Researcher: The site's most distinctive residue is a helical arginine with several binder residues gathered around it. The target is a response regulatory domain-containing protein from Bacteroidota, possibly just one domain of it, and the binder is a nanobody, numbered sequentially along its chain.

Target sequence: MLSPLRILVAEDEDTNYLYLSALLTRFNHSVFRAVNGKEAVDFIRETDDVDLVLMDIKMPVLNGYDALKLIKKLKPYLPVVAQTAYALSDDEQNIRAAGFDGYIAKPIMKNQLVNIIDSIHKH

Starting nanobody: QVQLQESGGGLVQAGGSLRLSCVASGRTSSLAQMVWFRQAPGKERKFVAAINIVIIDYAESVKGRFTISRDNAKNTVHLQMNSLKPEDTAVYYCHSLAFRSPANYWGKGTQVTVSS

Folding the sequences together gives this model.
Amino acid sequence: MLSPLRILVAEDEDTNYLYLSALLTRFNHSVFRAVNGKEAVDFIRETDDVDLVLMDIKMPVLNGYDALKLIKKLKPYLPVVAQTAYALSDDEQNIRAAGFDGYIAKPIMKNQLVNIIDSIHKH
Amino acid sequence: QVQLQESGGGLVQAGGSLRLSCVASGRTSSLAQMVWFRQAPGKERKFVAAINIVIIDYAESVKGRFTISRDNAKNTVHLQMNSLKPEDTAVYYCHSLAFRSPANYWGKGTQVTVSS
């Protein structure tokens, strides 16, 4: 069983957020929401109480790639996992090149979530 | 902004029932999810049940015995706890997540004690 983590979910679509929050809460994780990349960066700047960021790539105001750059500048060791609607080859290449610590395709399945969190925290 | 207040805890014999309530006040339309957690002495806080407009979910240890429900008219979430066991002894906390911000809200907790 995984230790409880404090997870920032950067997600602008309410239905996706509600699904993720219930799933993460089921596994005893604490959840914070950011509705865009700027809010995500601001939250990370203001607190050390986040263990993992789940970052939607496509968001308004500040997209996931730009938010990643700023977050890694602030906290280089904070894991940031990309969320994408589909595993398109262009997205996959950009995700790897940008320096995300992992990626997960929507719809996010329970097993995928457990596996990605395990892989991040084993290291 | 939002305050959560639990009630309904107490002492009950094994096999008995309790009904917990969590009343939300303030900007309750900003809430995305209502959750019950519990914490036994010396243990980590553990998920019990959650309700939002998408799903209702339960910890495996309480499935079939506990029912979470929402009364939107009273901004209240209930946890009906049946067939209680000594292992259910804990402080039960109400928790909520904000819809459009990183805010998290916690109640003060209500003690549930199940005697054998």
């Amino acid at each position: 069983m995984l230790s409880p983590l404090r997870i920032l979910v950067a997600e602008d679509e309410d239905t996706n957020y509600l699904y993720l929050s219930a799933l993460l809460t089921r596994f005893n994780h604490s959840v914070f929401r950011a509705v865009n990349g700027k809010e995500a960066v601001d939250f990370i700047r203001e607190t050390d109480d986040v263990d993992l960021v789940l970052m939607d790539i496509k968001m308004p105001v500040l997209n996931g790639y730009d938010a990643l750059k700023l977050i890694k500048k602030l906290k280089p060791y904070l894991p940031v996992v990309a969320q994408t609607a589909y595993a398109l080859s262009d997205d996959e290449q950009n995700i790897r090149a940008a320096g995300f610590d992992g990626y997960i395709a929507k719809p996010i399945m329970k097993n995928q979530l457990v596996n990605i969190i395990d892989s991040i925290h084993k290291h | 902004q939002v305050q959560l207040q639990e009630s309904g805890g107490g002492l009950v014999q094994a096999g008995g029932s309790l009904r917990l309530s969590c009343v939300a006040s303030g900007r309750t339309s900003s809430l995305a999810q209502m959750v019950w957690f519990r914490q036994a002495p010396g243990k980590e806080r553990k998920f019990v049940a959650a309700i939002n407009i998408v799903i209702i979910d339960y910890a495996e240890s309480v499935k079939g015995r506990f029912t979470i429900s929402r009364d939107n008219a009273k901004n209240t979430v209930h946890l009906q706890m049946n067939s209680l066991k000594p292992e259910d002894t804990a402080v039960y906390y109400c928790h909520s997540l904000a819809f459009r911000s990183p805010a998290n809200y916690w109640g003060k907790g209500t003690q549930v004690t199940v005697s054998s």

How do they meet?

Modeller: All the structures and outcomes here are computed, and none comes from an assay. Your arginine, the target's Arg26, forms a salt bridge with the binder's Asp57. CDR1, CDR2 and two framework phenylalanines cover the target's helix around Leu18, Ala22 and Thr25, while CDR3 reaches the strand from Val31 to Arg33. Each variant is compared with the reference, the best design so far.

Researcher: Rate S101A/N104S, in CDR3: helps, hurts, or neutral?

Modeller: Neutral, by prediction. Ala101 rests against the target's Phe32 and Arg33, but Ser104 loses the asparagine's contact with Phe32 and its hydrogen bond to the Val31 backbone. The binder's Arg100 also switches its salt bridge from the target's Asp14 to Glu39. Gains and losses may cancel, and the start remains the reference.

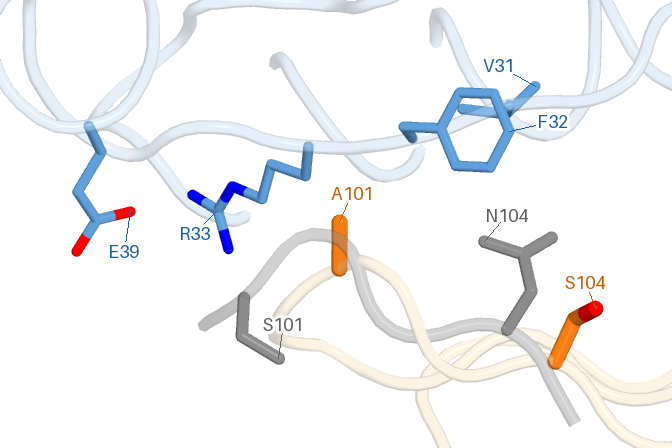
S101A/N104S near the target's Val31, Phe32, Arg33 and Glu39, with old side chains gray, new ones orange and target residues blue. Only one of the repeated predictions is pictured each time, with dashes for its possible hydrogen bonds; only those that persist from model to model count as bonds in the text.

Researcher: If A32I/V35P, in CDR1, were adopted, would it be worth keeping?

Modeller: No, predicted binding declines sharply, with no reliable pose. Ala32 only grazes the target's Tyr17 and Leu18, while Val35 lies against Thr25. Isoleucine may crowd the site, or proline, which lacks a backbone NH, may disturb the nanobody's fold. The pair can't tell us which.

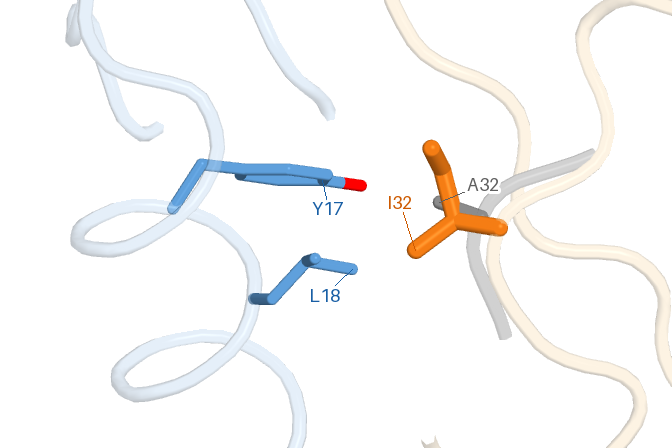
A32I near the target's Tyr17 and Leu18, with the variant laid onto the earlier design's pose.

Researcher: Verdict on N104V?

Modeller: Detrimental in the prediction, and the pose becomes uncertain. Valine can't make the side-chain hydrogen bond to the target's Val31 backbone. Yet the variant with serine also loses that bond and holds level, so valine's branched, nonpolar shape may be part of the trouble.

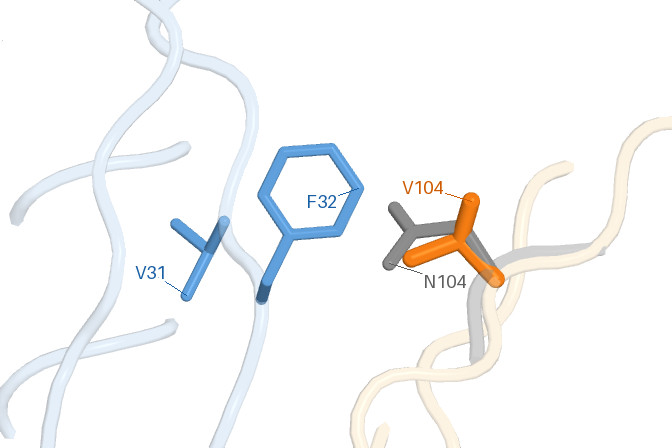
N104V beside the target's Val31 and Phe32.

Researcher: Does I55V/Y58S, in CDR2, improve recognition of the target?

Modeller: Yes, predicted recognition improves, and this becomes the reference. Val55 keeps isoleucine's contact with the target's Ala22 and adds Tyr19. Ser58 makes the same hydrogen bond to Arg26 as the tyrosine, through its backbone, so that bond needs no ring. Smaller side chains may let the loop settle closer, though neither substitution can take the credit alone.

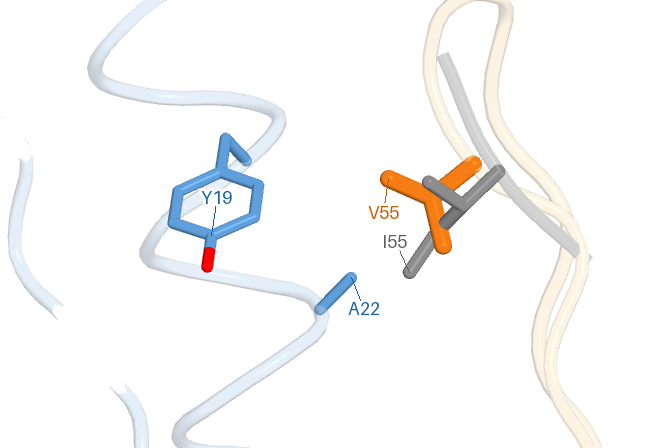
I55V beside the target's Tyr19 and Ala22.

Researcher: Is the A32W variant going to bind worse?

Modeller: Yes, far worse by prediction, and no convincing pose emerges. The alanine lies at the edge of contact with the target's Tyr17 and Leu18. With the isoleucine variant also faring badly, I infer there is little room here.

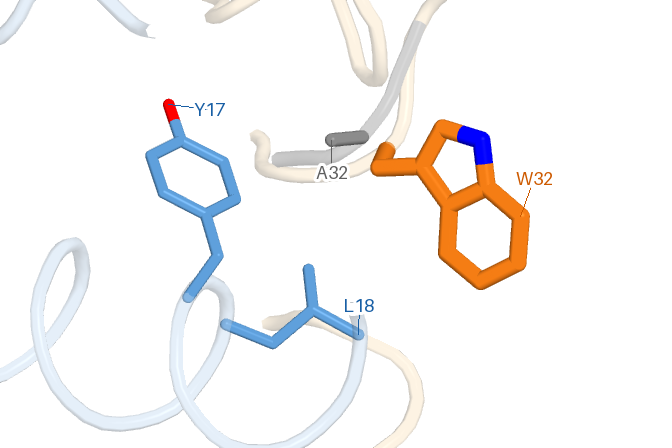
A32W near the target's Tyr17 and Leu18.

Researcher: How would you rate F99L, in CDR3?

Modeller: It is predicted to help, and it joins the reference. Like phenylalanine, leucine nestles against the target's Asp14 and Leu18 and keeps a backbone hydrogen bond to Arg33. The binder's Ala98 actually loses its backbone bond to Tyr17, so the contacts don't explain the gain.

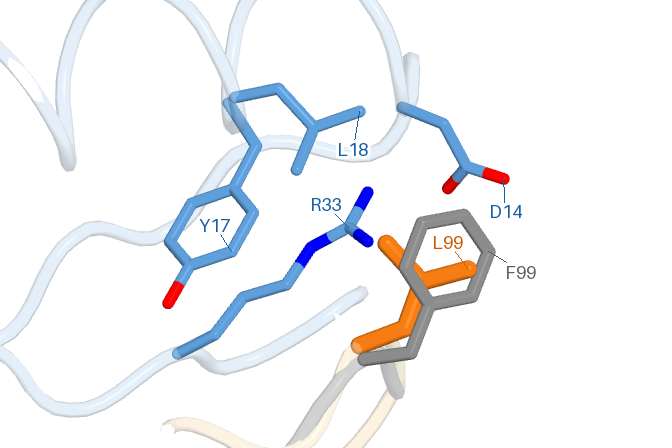
F99L among the target's Asp14, Tyr17, Leu18 and Arg33.

Researcher: Would A98G be worth keeping?

Modeller: Not especially; computed binding barely changes. Either residue only brushes the target's Tyr17, so the methyl group seems to add little. Ala98 stays.

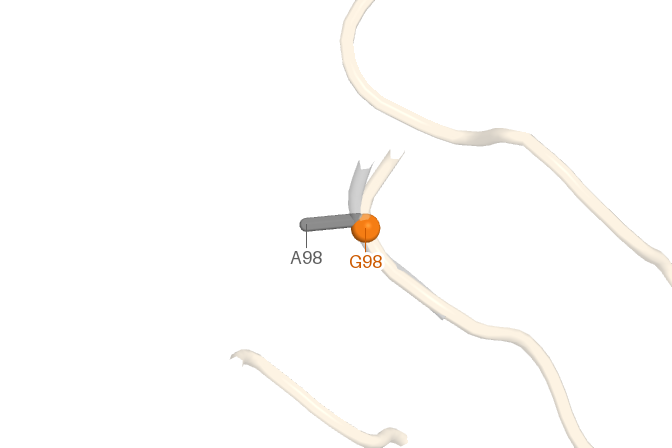
A98G, with no target residue close enough to be drawn.

Researcher: Your verdict on L99G?

Modeller: Predicted to be detrimental. Glycine gives up the packing against the target's Asp14 and Leu18 and the backbone bond to Arg33, though the binder's Gln33 gains contact with Ala22. A substantial side chain probably both covers this patch and steadies the backbone for bonding.

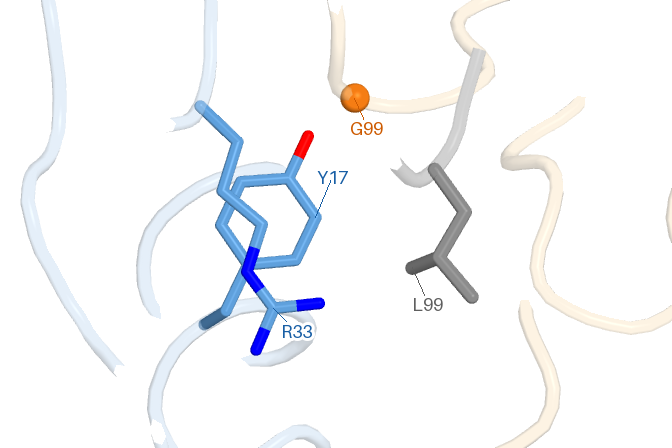
L99G near the target's Tyr17 and Arg33, with the old binder laid onto the new pose.

Researcher: Does S101N confer better recognition?

Modeller: Yes, modelled recognition improves, and the reference takes it up. Serine hardly reaches the target's Arg33 and Glu39, whereas the longer asparagine hydrogen-bonds to the Arg33 backbone and leans on Phe43. The binder's Ala32 now meets the target's Leu18, and its Leu97 and Ala98 engage Tyr17, suggesting a better seated loop. In exchange, the binder's Pro102 leaves Phe43 and its Gln33 loses a hydrogen bond to Ser21.

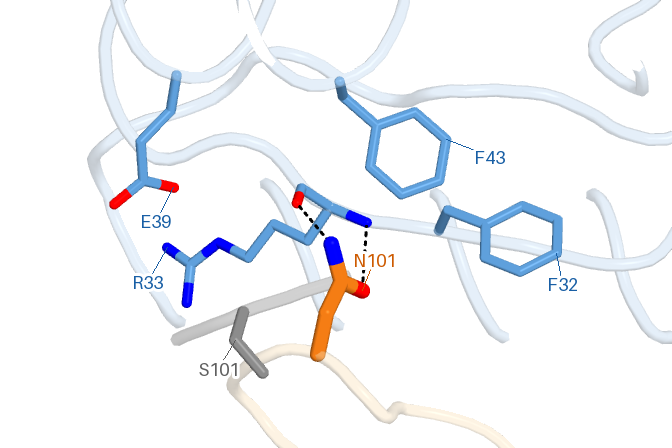
S101N near the target's Phe32, Arg33, Glu39 and Phe43.

Researcher: Is L99F going to bind worse?

Modeller: No, about equally in the prediction, so leucine stays. Both residues now touch the target's Asp14, Tyr17 and Leu18 and bond to Arg33 through their backbone. With phenylalanine, the binder's Ala32 and Val54 lose some helix contacts. Leucine's earlier advantage seems to depend on the surrounding sequence.

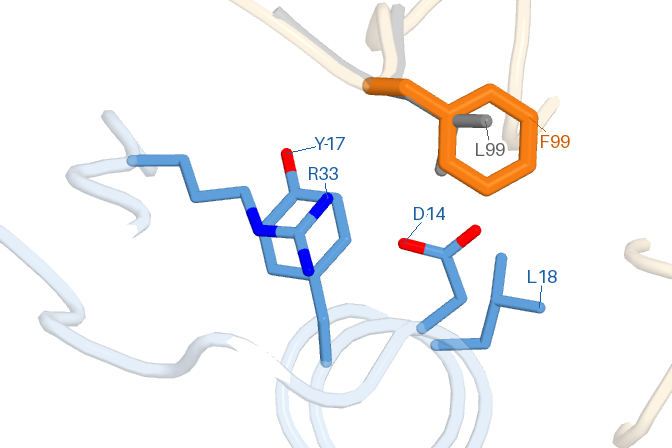
L99F among the target's Asp14, Tyr17, Leu18 and Arg33.

Researcher: Rate N101D/A103L: helps, hurts, or neutral?

Modeller: Hurts, as modelled. Asp101 loses the target's Phe43 and the bond to the Arg33 backbone, and Leu103 finds no lasting partner. The neighbouring contacts largely revert to their arrangement before Asn101. Aspartate can't donate a hydrogen bond as an amide does, which is a plausible cause, but the leucine may share the blame.

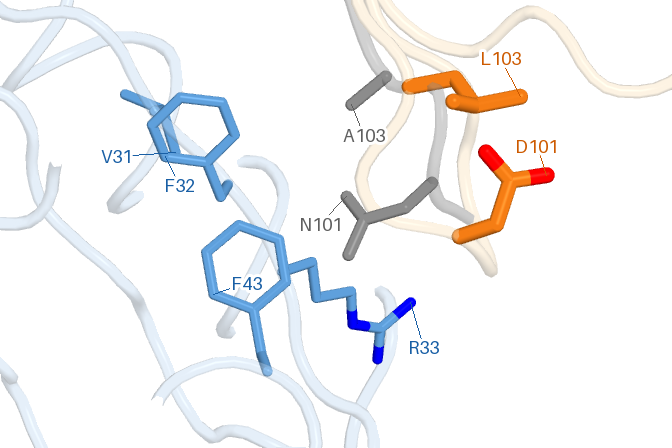
N101D/A103L near the target's Val31, Phe32, Arg33 and Phe43.

Researcher: If L97Y/L99M were adopted, would it be worth keeping?

Modeller: No, expected binding falls steeply, and the binder can't be placed with confidence. Leu97 sits against the target's Tyr17 and Val31, where a tyrosine might not fit. Position 99 accepts both leucine and phenylalanine, so I suspect 97 more, but neither substitution appears alone.

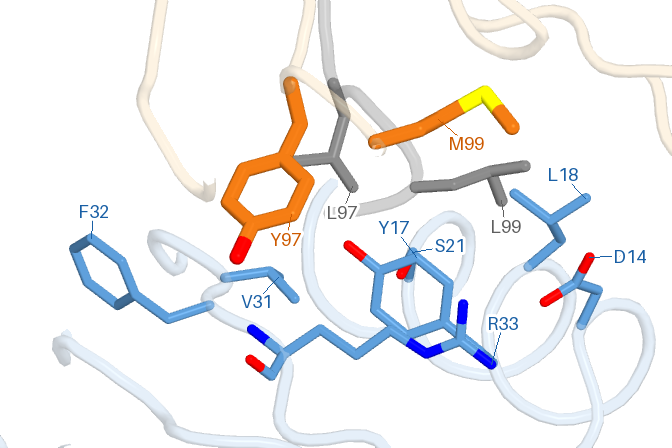
L97Y/L99M near the target's Tyr17, Leu18, Val31 and Arg33, with the variant laid onto the earlier design's pose.

Researcher: Verdict on I53E/L99Y?

Modeller: Beneficial by prediction, and both enter the reference. Tyr99 keeps leucine's contacts with the target's Asp14, Tyr17, Leu18 and Arg33. In CDR2, Glu53 only skims Leu18, where isoleucine lay against it, and the binder's Ala32 and Val54 each shed a contact. These changes don't account for the improvement or show which substitution brings it.

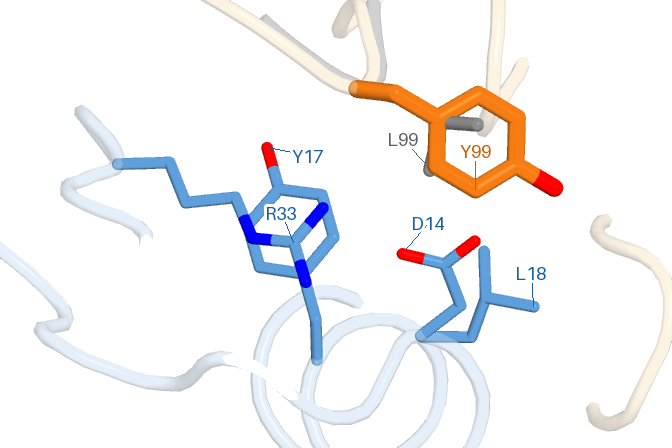
L99Y among the target's Asp14, Tyr17, Leu18 and Arg33.

Researcher: Does V55I improve recognition?

Modeller: No, predicted recognition is essentially unaffected, and valine stays. Both side chains cover the target's Tyr19 and Ala22. That hints that the earlier I55V/Y58S gain owes more to Ser58, although the background has since changed.

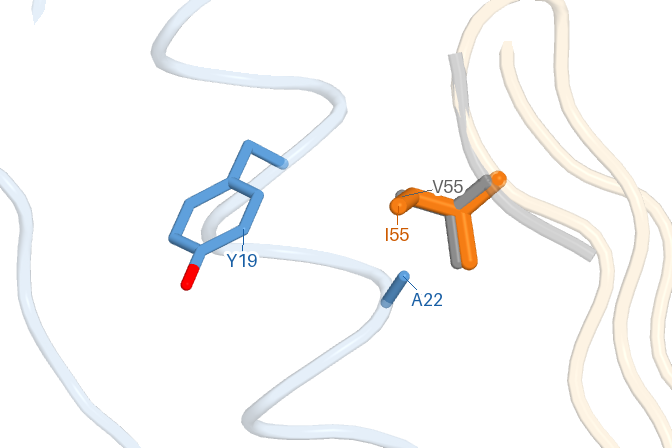
V55I beside the target's Tyr19 and Ala22.

Researcher: Is the Q33Y variant, in CDR1, going to bind worse?

Modeller: Yes, it is predicted to be much worse. The binder's glutamine touches the target's Ser21 and hydrogen-bonds to Thr25 and the Ala22 backbone. Tyrosine replaces this with packing against Leu18 and Ala22, while the binder's Asn52 and Val54 lose their hold on Leu18. The ring probably pushes CDR2 aside as well as removing the polar anchor.

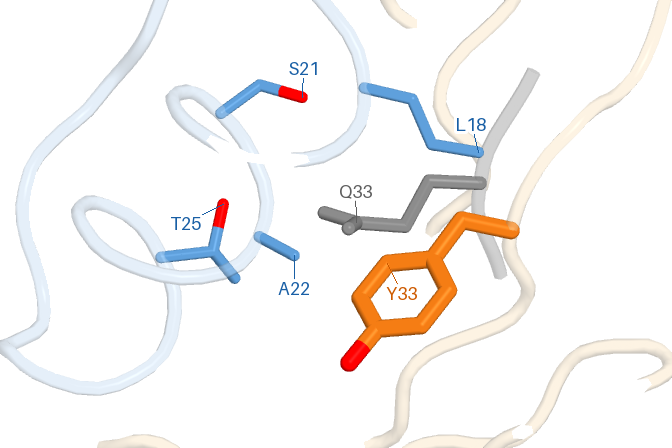
Q33Y beside the target's Leu18, Ser21, Ala22 and Thr25.

Researcher: How would you rate S58Y/A103W?

Modeller: It hurts predicted binding badly. Tyr58 keeps the backbone bond to the target's Arg26, and Trp103 makes no stable contact. Despite some gains along the helix, the binder's Asn101 loses the target's Arg33 and Phe43, and its Tyr99 loses Tyr17. Losses in CDR3 point toward the tryptophan, but the restored tyrosine may contribute.

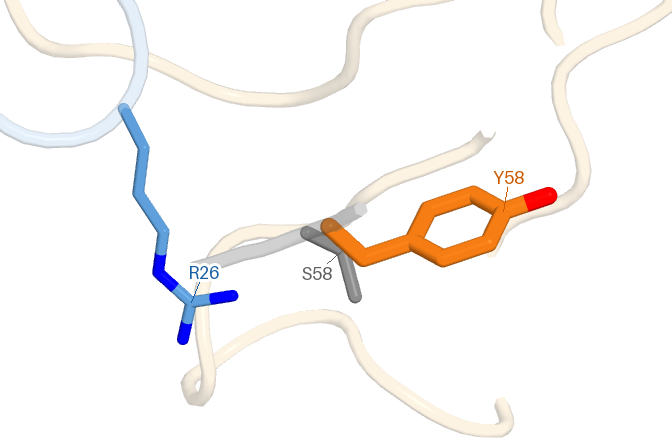
S58Y beside the target's Arg26.

Researcher: Would N101Y be worth keeping?

Modeller: No, modelled binding declines. Tyrosine still reaches the target's Phe43 but loses the hydrogen bond to the Arg33 backbone. That suggests asparagine's advantage lies in its well-placed amide.

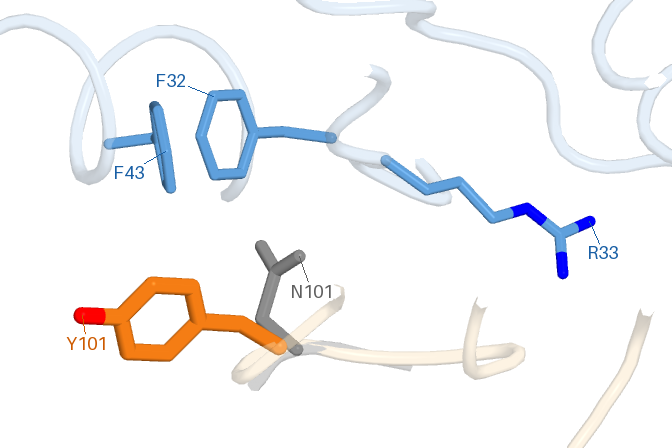
N101Y near the target's Phe32, Arg33 and Phe43.

Researcher: Which design comes out best overall?

Modeller: The one carrying I53E/I55V/Y58S/F99Y/S101N relative to the start. It is predicted to bind far better, with a confidently modelled interface.

Final nanobody: QVQLQESGGGLVQAGGSLRLSCVASGRTSSLAQMVWFRQAPGKERKFVAAINEVVIDSAESVKGRFTISRDNAKNTVHLQMNSLKPEDTAVYYCHSLAYRNPANYWGKGTQVTVSS

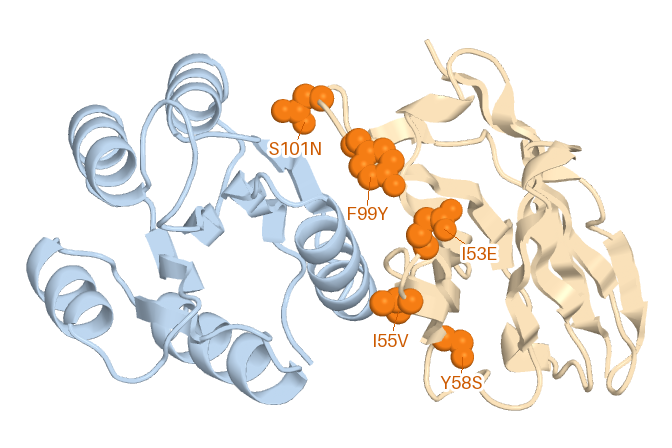
The whole final complex, with the target pale blue, the binder pale orange and side chains that differ from the start as orange spheres.

Researcher: So what does this target want from a binder?

Modeller: Along the helix, the predictions favor a hydrogen-bonding glutamine at binder position 33, a small residue at 32, and valine or isoleucine at 55. The binder's Asn52 and Val54 hold the target's Leu18, its Val35, Phe37 and Phe47 cover Thr25, and its Asp57 and Glu60 pair with Arg26, though none of these is varied alone. At 58, serine is enough, since the backbone makes the bond.

In CDR3, they favor leucine or an aromatic ring at 99, against the target's Asp14, Tyr17 and Leu18, and asparagine at 101, bonding to the Arg33 backbone. Leu97 and Asn104 are best left beside the target's Val31. They disfavor bulk at 32, tyrosine at 33 or 101, glycine at 99 and valine at 104. Proline at 35, tyrosine at 97, aspartate at 101 and large residues at 103 are also suspect, though only on the evidence of paired substitutions.